Biochemist: The target is an ATP-binding protein from Bacteroidales: LLYVKAFIERMIELARHQNPCDTICFHTEISPADLILYADENLIAQVVINLLKNAIQAIGSQPDGRIELRAYCNDMEEIWIEIKNNGPEIPSEIAEHIFIPFFTTKENGSGIGLSISRQIMRLSGGSLTLLREKETTFILKFK

The starting nanobody, numbered sequentially along its chain, is: EVQLVESGGGVVQPGGSLRLSCVASRITSKWWALAWYRQTPGNQRDWLATINSEGRTKYADSVKGRFTVSRDNAKNTVYLQMNSLRPEDTALYYCRDNSTDYWGQGTLVTVSS

Co-folded model of the target and the binder:
Amino acid sequence: LLYVKAFIERMIELARHQNPCDTICFHTEISPADLILYADENLIAQVVINLLKNAIQAIGSQPDGRIELRAYCNDMEEIWIEIKNNGPEIPSEIAEHIFIPFFTTKENGSGIGLSISRQIMRLSGGSLTLLREKETTFILKFK
Amino acid sequence: EVQLVESGGGVVQPGGSLRLSCVASRITSKWWALAWYRQTPGNQRDWLATINSEGRTKYADSVKGRFTVSRDNAKNTVYLQMNSLRPEDTALYYCRDNSTDYWGQGTLVTVSS
């Protein structure tokens, strides 16, 4: 059982403490404010922290960096958590590969964070997807 | 929405100092970041400095050592202290909340002898 607003806020605080993000602002929109998710907190925390780290790293030293987290229950009664950043877009030619174990475009990346995150979501009965419209958005879908 | 009002611009001699103010009159995210930019006619806005909700700062190389960003949470105000001003610092200066695409009217700084 997760109280999504408090959980998301804790994840942001942890990610900001663990990663240099001096120029990055964070926004949340949790609807409804008392949204509840039935999932293993430790497993979902691993996913969210990894996605926040990736977002921070993608933004890098960009002076107008922004990360937005949205969580809501959609029309199909599925709970979605969206993590969006305004860093450089993921090129289409590598977007198909970012979930492959050991794939990385980062010098210090091990290439296993996104593959593990996808696996955790599958084991939790959901999925992890990438949306590449204007800004990079990773979506955790539950149920 | 966040409303940001810049002030403190004026005319100053080379080598002089000015302090710009940016008043944020609405609630922002608790993880906010406010940045100063400047713009000369015909050019894009240049980022100068950022201060975030934890008081951490970052500076563009062009102004590091001469400009200092700070804040007064009691007044919801962020400051840009500009020292050792040069004629090339003449510009319209903007304060921006990185969470929005909003740009204020700016405050004009003129450095001339």
């Amino acid at each position: 059982l997760l109280y999504v607003k408090a959980f998301i806020e804790r994840m942001i605080e942890l990610a900001r403490h663990q990663n240099p993000c001096d120029t990055i602002c964070f926004h949340t929109e949790i609807s409804p404010a008392d949204l509840i998710l039935y999932a293993d907190e430790n497993l979902i925390a691993q996913v969210v922290i990894n996605l926040l780290k990736n977002a921070i790293q993608a933004i890098g030293s960009q002076p107008d960096g922004r990360i937005e987290l949205r969580a809501y229950c959609n029309d199909m009664e599925e709970i979605w958590i969206e993590i969006k950043n305004n860093g450089p877009e993921i090129p289409s030619e590598i977007a198909e590969h970012i979930f492959i174990p050991f794939f990385t475009t980062k010098e210090n990346g091990s290439g296993i964070g996104l593959s593990i995150s996808r696996q955790i979501m599958r084991l939790s009965g959901g999925s992890l997807t990438l949306l590449r419209e204007k800004e990079t958005t990773f979506i955790l879908k539950f149920k | 929405e966040v409303q940001l009002v810049e002030s403190g611009g004026g005319v100053v001699q080379p080598g002089g100092s000015l302090r710009l103010s940016c008043v944020a009159s609405r609630i922002t995210s608790k993880w906010w970041a406010l940045a100063w930019y400047r713009q000369t006619p015909g050019n894009q806005r240049d980022w100068l400095a950022t201060i975030n909700s934890e008081g951490r700062t970052k500076y563009a190389d062009s102004v590091k050592g001469r400009f200092t960003v700070s804040r007064d949470n009691a007044k919801n105000t962020v400051y840009l202290q500009m020292n050792s001003l040069r004629p090339e610092d003449t510009a319209l200066y903007y304060c921006r909340d990185n969470s929005t695409d909003y740009w204020g009217q700016g405050t004009l700084v003129t450095v001339s002898s």

Structural biologist: All the structures and outcomes here are computed predictions, not measurements.

Biochemist: In the first round, does the R96L+N98K variant still hold onto the target as well as before?

Structural biologist: No, it is predicted to hold on far less well. The binder's Asn98 hydrogen-bonds to the backbone of target Thr23 and Pro63 and rests against Cys25 and Asp64, while its Arg96 only grazes Asp64. The variant has no reliable placement, so neither substitution can be blamed alone.

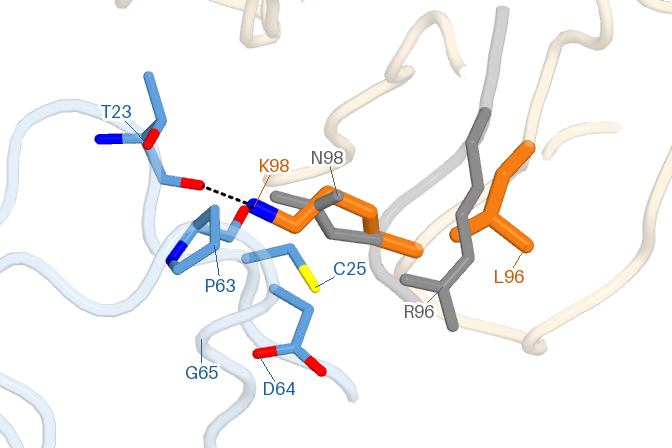
R96L+N98K near target Thr23, Pro63 and Asp64, with old side chains gray, new ones orange and target residues blue. Only one of the repeated predictions is pictured each time, with dashes for its possible hydrogen bonds; the discussion ignores those that don't recur across predictions.

Biochemist: How does R56F+S99R affect binding strength?

Structural biologist: Predicted strength falls sharply. Phe56 lies against target Asp22 and Thr23 but cannot keep Arg56's salt bridge to Asp22. Where Ser99 hardly reaches the target, Arg99 contacts its Cys25 and hydrogen-bonds to His27, while binder Asn98 loses Cys25. The losses may outweigh the new contacts.

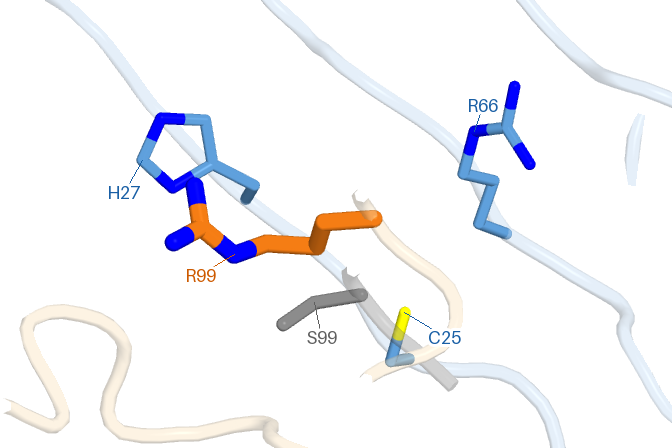
S99R beside target Cys25, His27 and Arg66.

Biochemist: What does K30T+S99Y do to the strength of the complex?

Structural biologist: It greatly weakens the modelled complex, leaving no dependable binding arrangement. Threonine cannot reproduce Lys30's salt bridge to target Glu9, and tyrosine adds a large ring where Ser99 skims target Cys25 and Arg66. Either could be costly.

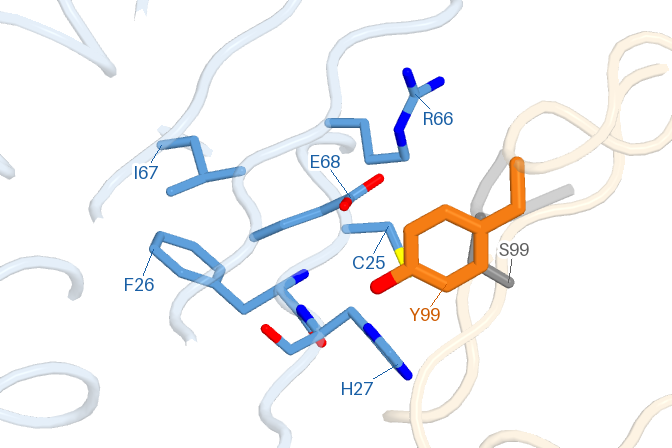
S99Y near target Cys25, His27, Arg66 and Glu68.

Biochemist: Does S29T+S99R hold on as well as the parent?

Structural biologist: No, its predicted hold is far poorer. Binder Ser29 hydrogen-bonds to the backbone of target Phe26. Threonine keeps a hydroxyl, so the long, charged Arg99 is the more drastic change, but the variant's contacts are too uncertain to show a cause.

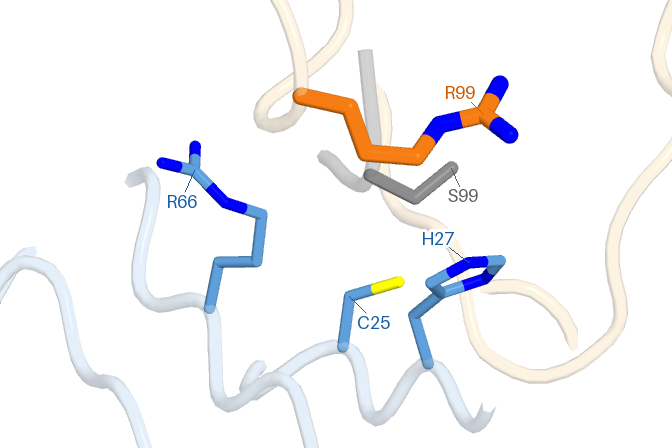
S99R with target Cys25, His27 and Arg66.

Biochemist: What is the impact of S29L+S99A on binding strength?

Structural biologist: Computed strength drops steeply, and no trustworthy placement emerges. Alanine keeps position 99 small, whereas leucine adds bulk and removes the hydroxyl at 29, possibly disturbing the bond to target Phe26.

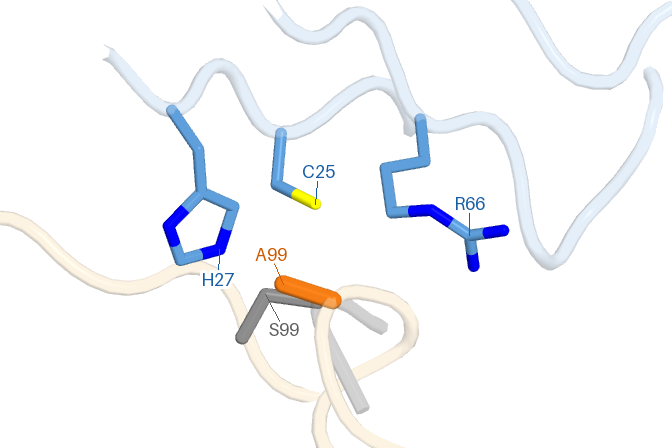
S99A overlaid on the parent's pose, near target Cys25, His27 and Arg66.

Biochemist: What does S29Y+N98R do to the complex?

Structural biologist: It is predicted to weaken it severely. Two compact residues that bond to the target backbone, Ser29 at Phe26 and Asn98 at Thr23 and Pro63, become much larger. Crowding is plausible, though the new contacts cannot be assigned.

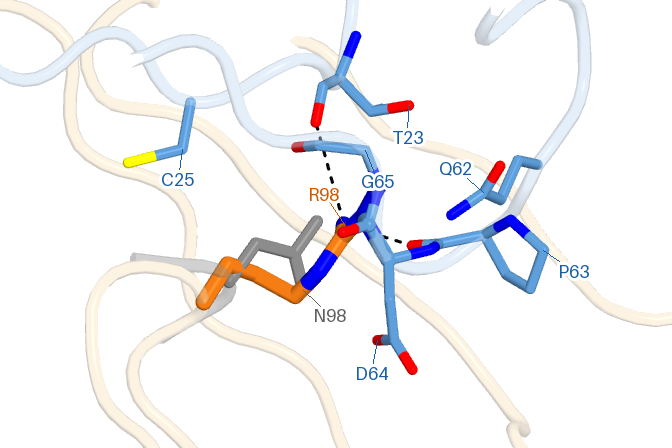
N98R near target Thr23, Cys25, Pro63 and Asp64.

Biochemist: With W31Y+A33Q, does the binder keep its hold?

Structural biologist: No, it is expected to hold far less well. Binder Trp31 touches Glu9, Ile12, Glu13 and Arg16 on a target helix and Phe26 and Thr28 on a strand, with hydrogen bonds to Glu13 and Phe26. Binder Ala33 sits against target Cys25. Tyrosine may cover too little and glutamine may need too much room, but the variant cannot be placed reliably.

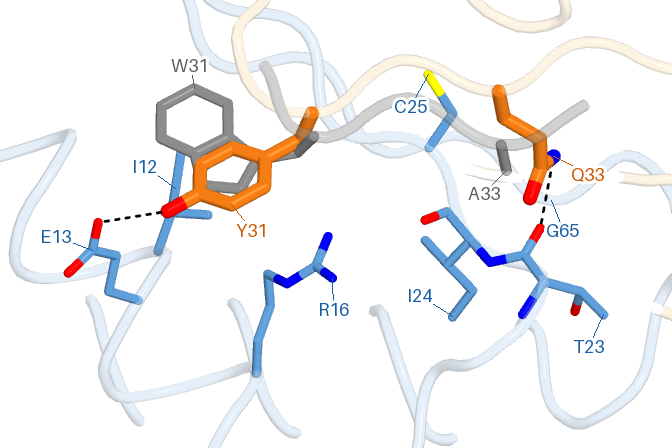
W31Y+A33Q among target Ile12, Glu13, Arg16 and Cys25.

Biochemist: How does binding strength respond to K30R+T50S?

Structural biologist: It decreases in the prediction. Arg30 forms salt bridges with target Glu9 and Glu13, where Lys30 pairs only with Glu9, but it loses lysine's close packing there. Ser50, a methyl group short of threonine, only brushes target Thr23 and Pro63. The extra charge pair apparently fails to repay the looser fit.

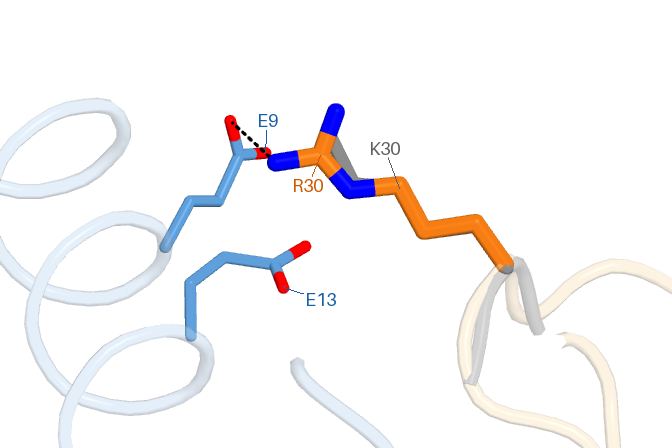
K30R with target Glu9 and Glu13.

Biochemist: What happens to the complex with E54W+R56Y?

Structural biologist: The modelled complex is much weaker, with no settled geometry. In the parent, Glu54 pairs with target Arg16 and Arg56 with target Asp22. Neutral rings cannot make those salt bridges, which may matter more than relieving the repulsion between Glu54 and target Glu13.

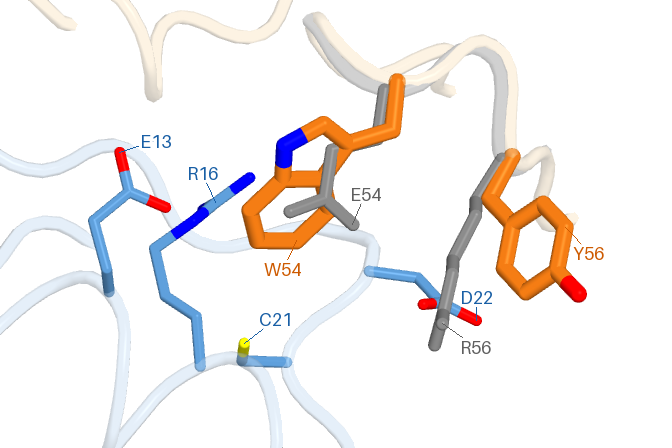
E54W+R56Y overlaid on the parent's pose, near target Glu13, Arg16 and Asp22.

Biochemist: Does S29F+K30R hold the target as well as the parent does?

Structural biologist: No, the computed hold is far weaker and the placement uncertain. Arginine preserves the charge facing target Glu9, so I suspect the large ring replacing Ser29 beside target Phe26, although this round doesn't separate the two.

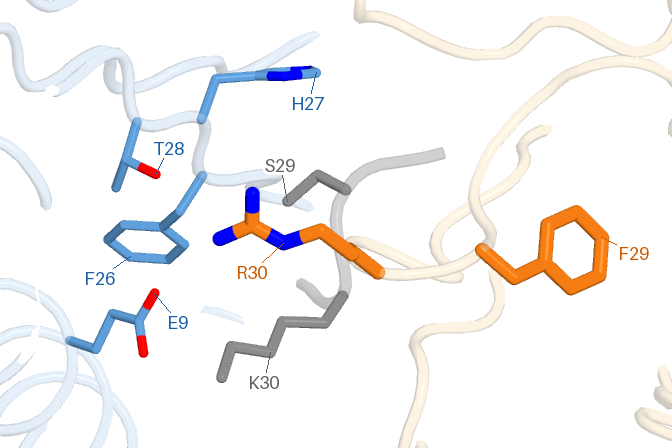
S29F+K30R overlaid on the parent's pose, near target Glu9, Phe26 and His27.

Biochemist: What effect does S29N+T50S have on binding strength?

Structural biologist: Predicted strength decreases. Asn29 keeps the bond to the backbone of target Phe26, but Ser50 gives up threonine's contact with target Thr23. Both T50S variants loosen that contact and fare worse, suggesting the methyl group is useful, though neither isolates it.

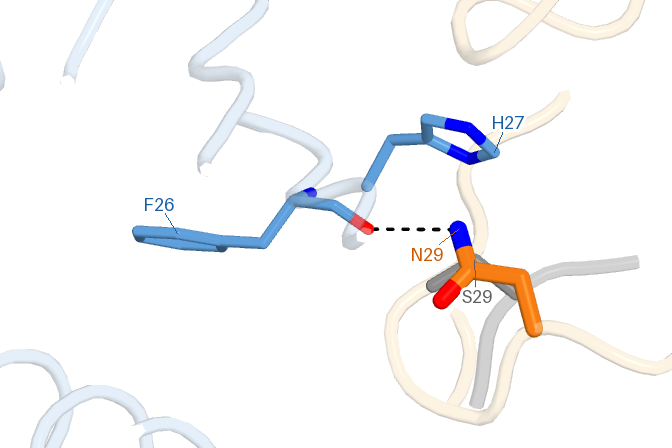
S29N beside target Phe26 and His27.

Biochemist: What does S29T+S99A do to the strength of the complex?

Structural biologist: It strengthens the modelled complex, and this variant becomes the parent. Thr29 retains the bond to target Phe26 and adds packing against His27. Ala99, like serine, only skims target Cys25 and Arg66. The earlier S29T+S99R and S29L+S99A each differ from this design at one position, so here alanine is favored over arginine at 99, and threonine over leucine at 29.

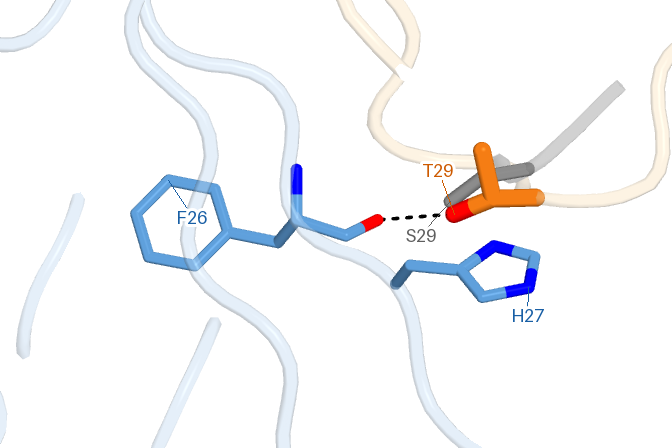
S29T beside target Phe26 and His27.

Biochemist: Does N52V+N98Q hold on as well as this new parent?

Structural biologist: No, it is predicted to hold less well. Val52 touches target Thr23 but lacks Asn52's bond to the Asp22 backbone, and binder Arg56 stops packing against Asp22. The longer Gln98 bonds to target Thr23, Gly65 and Arg66, giving up Pro63 and Cys25. The new contacts seem not to compensate.

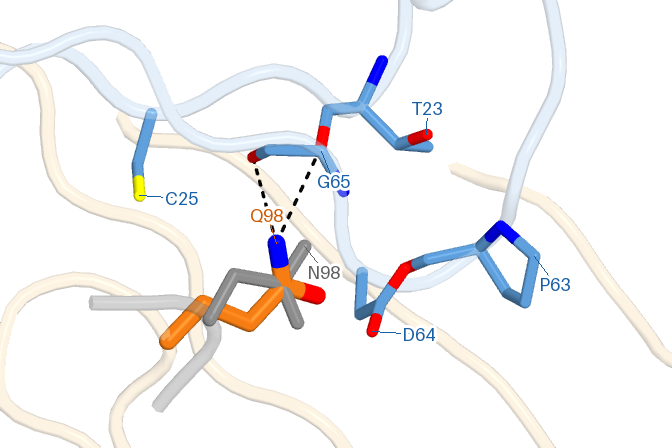
N98Q among target Thr23, Cys25, Pro63 and Gly65.

Biochemist: How does T28Y+N98I change binding strength?

Structural biologist: Predicted strength increases, and both substitutions carry forward. Binder residue 28 only grazes target His27, before and after. Ile98 loses asparagine's bonds to target Thr23 and Pro63, still lies against Cys25 and Asp64, and bonds through its backbone to Arg66.

Elsewhere, binder Thr50 gains a bond to the backbone of target Pro63, Asn52 meets target Thr23, and Lys58 takes over the salt bridge to target Asp22 from Arg56. A branched hydrophobic side chain may suit Cys25 and let the interface resettle, but Tyr28 could contribute too.

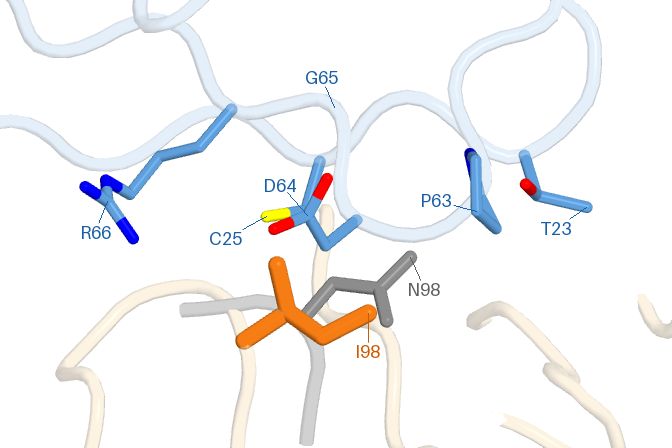
N98I among target Thr23, Cys25, Asp64 and Arg66.

Biochemist: What does T29S+I98N do to the complex?

Structural biologist: It weakens the predicted complex greatly. Ser29 keeps its hydrogen bond but loses threonine's packing against target Phe26 and His27. Asn98 recovers its bonds to target Thr23 and Pro63, yet the contacts just gained by binder Thr50, Asn52 and Lys58 disappear. Tyr28 and Ala99 remain, so they cannot sustain the gain by themselves.

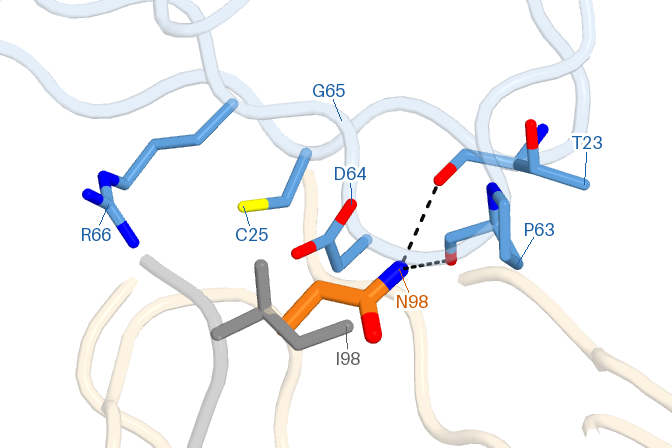
I98N among target Thr23, Cys25, Pro63 and Arg66.

Biochemist: Does the W31L+R56K variant still hold on as well?

Structural biologist: No, its expected hold is far weaker, with no credible placement. Lysine keeps Arg56's charge near target Asp22, but leucine has neither Trp31's broad ring nor a side-chain donor for target Glu13. Both Trp31 replacements fare badly, which points to that ring, though each comes with a second substitution.

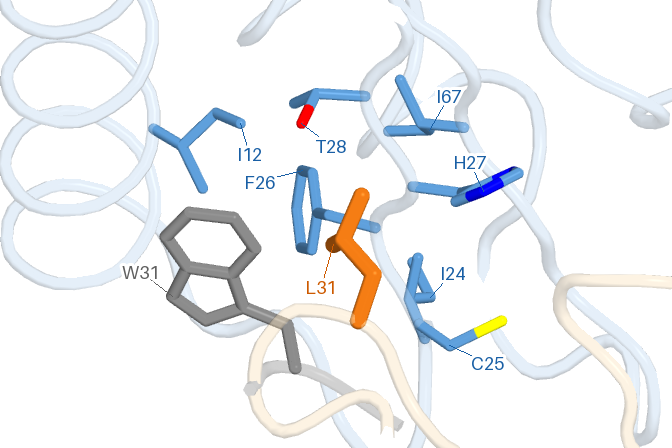
W31L overlaid on the parent's pose, near target Ile12, Phe26 and Thr28.

Biochemist: Which design is best overall?

Structural biologist: The one carrying T28Y+S29T+N98I+S99A, which is predicted to bind far better than the start and has a confidently modelled interface: EVQLVESGGGVVQPGGSLRLSCVASRIYTKWWALAWYRQTPGNQRDWLATINSEGRTKYADSVKGRFTVSRDNAKNTVYLQMNSLRPEDTALYYCRDIATDYWGQGTLVTVSS

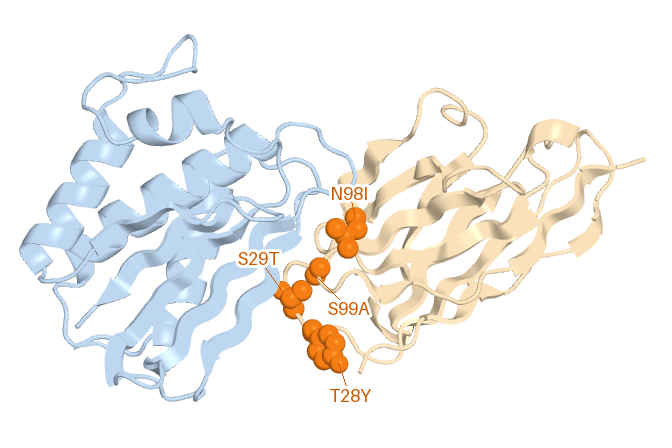
The whole final complex, with the target pale blue, the binder pale orange and side chains that differ from the start as orange spheres.

Biochemist: So what does this target want from a binder?

Structural biologist: In CDR1, the predictions favor Trp31 spanning the target's helix and strand, Lys30 pairing with target Glu9, and a small Ala33 against target Cys25. Position 29 does best with threonine, compact enough to fit while both bonding and packing at target Phe26 and His27.

In CDR2, they favor Thr50 and Asn52, which combine backbone hydrogen bonds with packing on target Thr23, and complementary charges: Glu54 for target Arg16, and Arg56 and Lys58 around target Asp22. Framework Trp47 rests on target Pro63. In CDR3, they favor Arg96 pairing with target Asp64, hydrophobic Ile98 against target Cys25, and a small residue at 99.

Because the substitutions come in pairs, the cautions are inferences: avoid bulk at 29 and 99, long positive side chains at 98, anything smaller at 31 or 50, and aromatic rings in place of the CDR2 charges. An added hydrogen bond or salt bridge does not guarantee stronger predicted binding when close packing is lost along the way.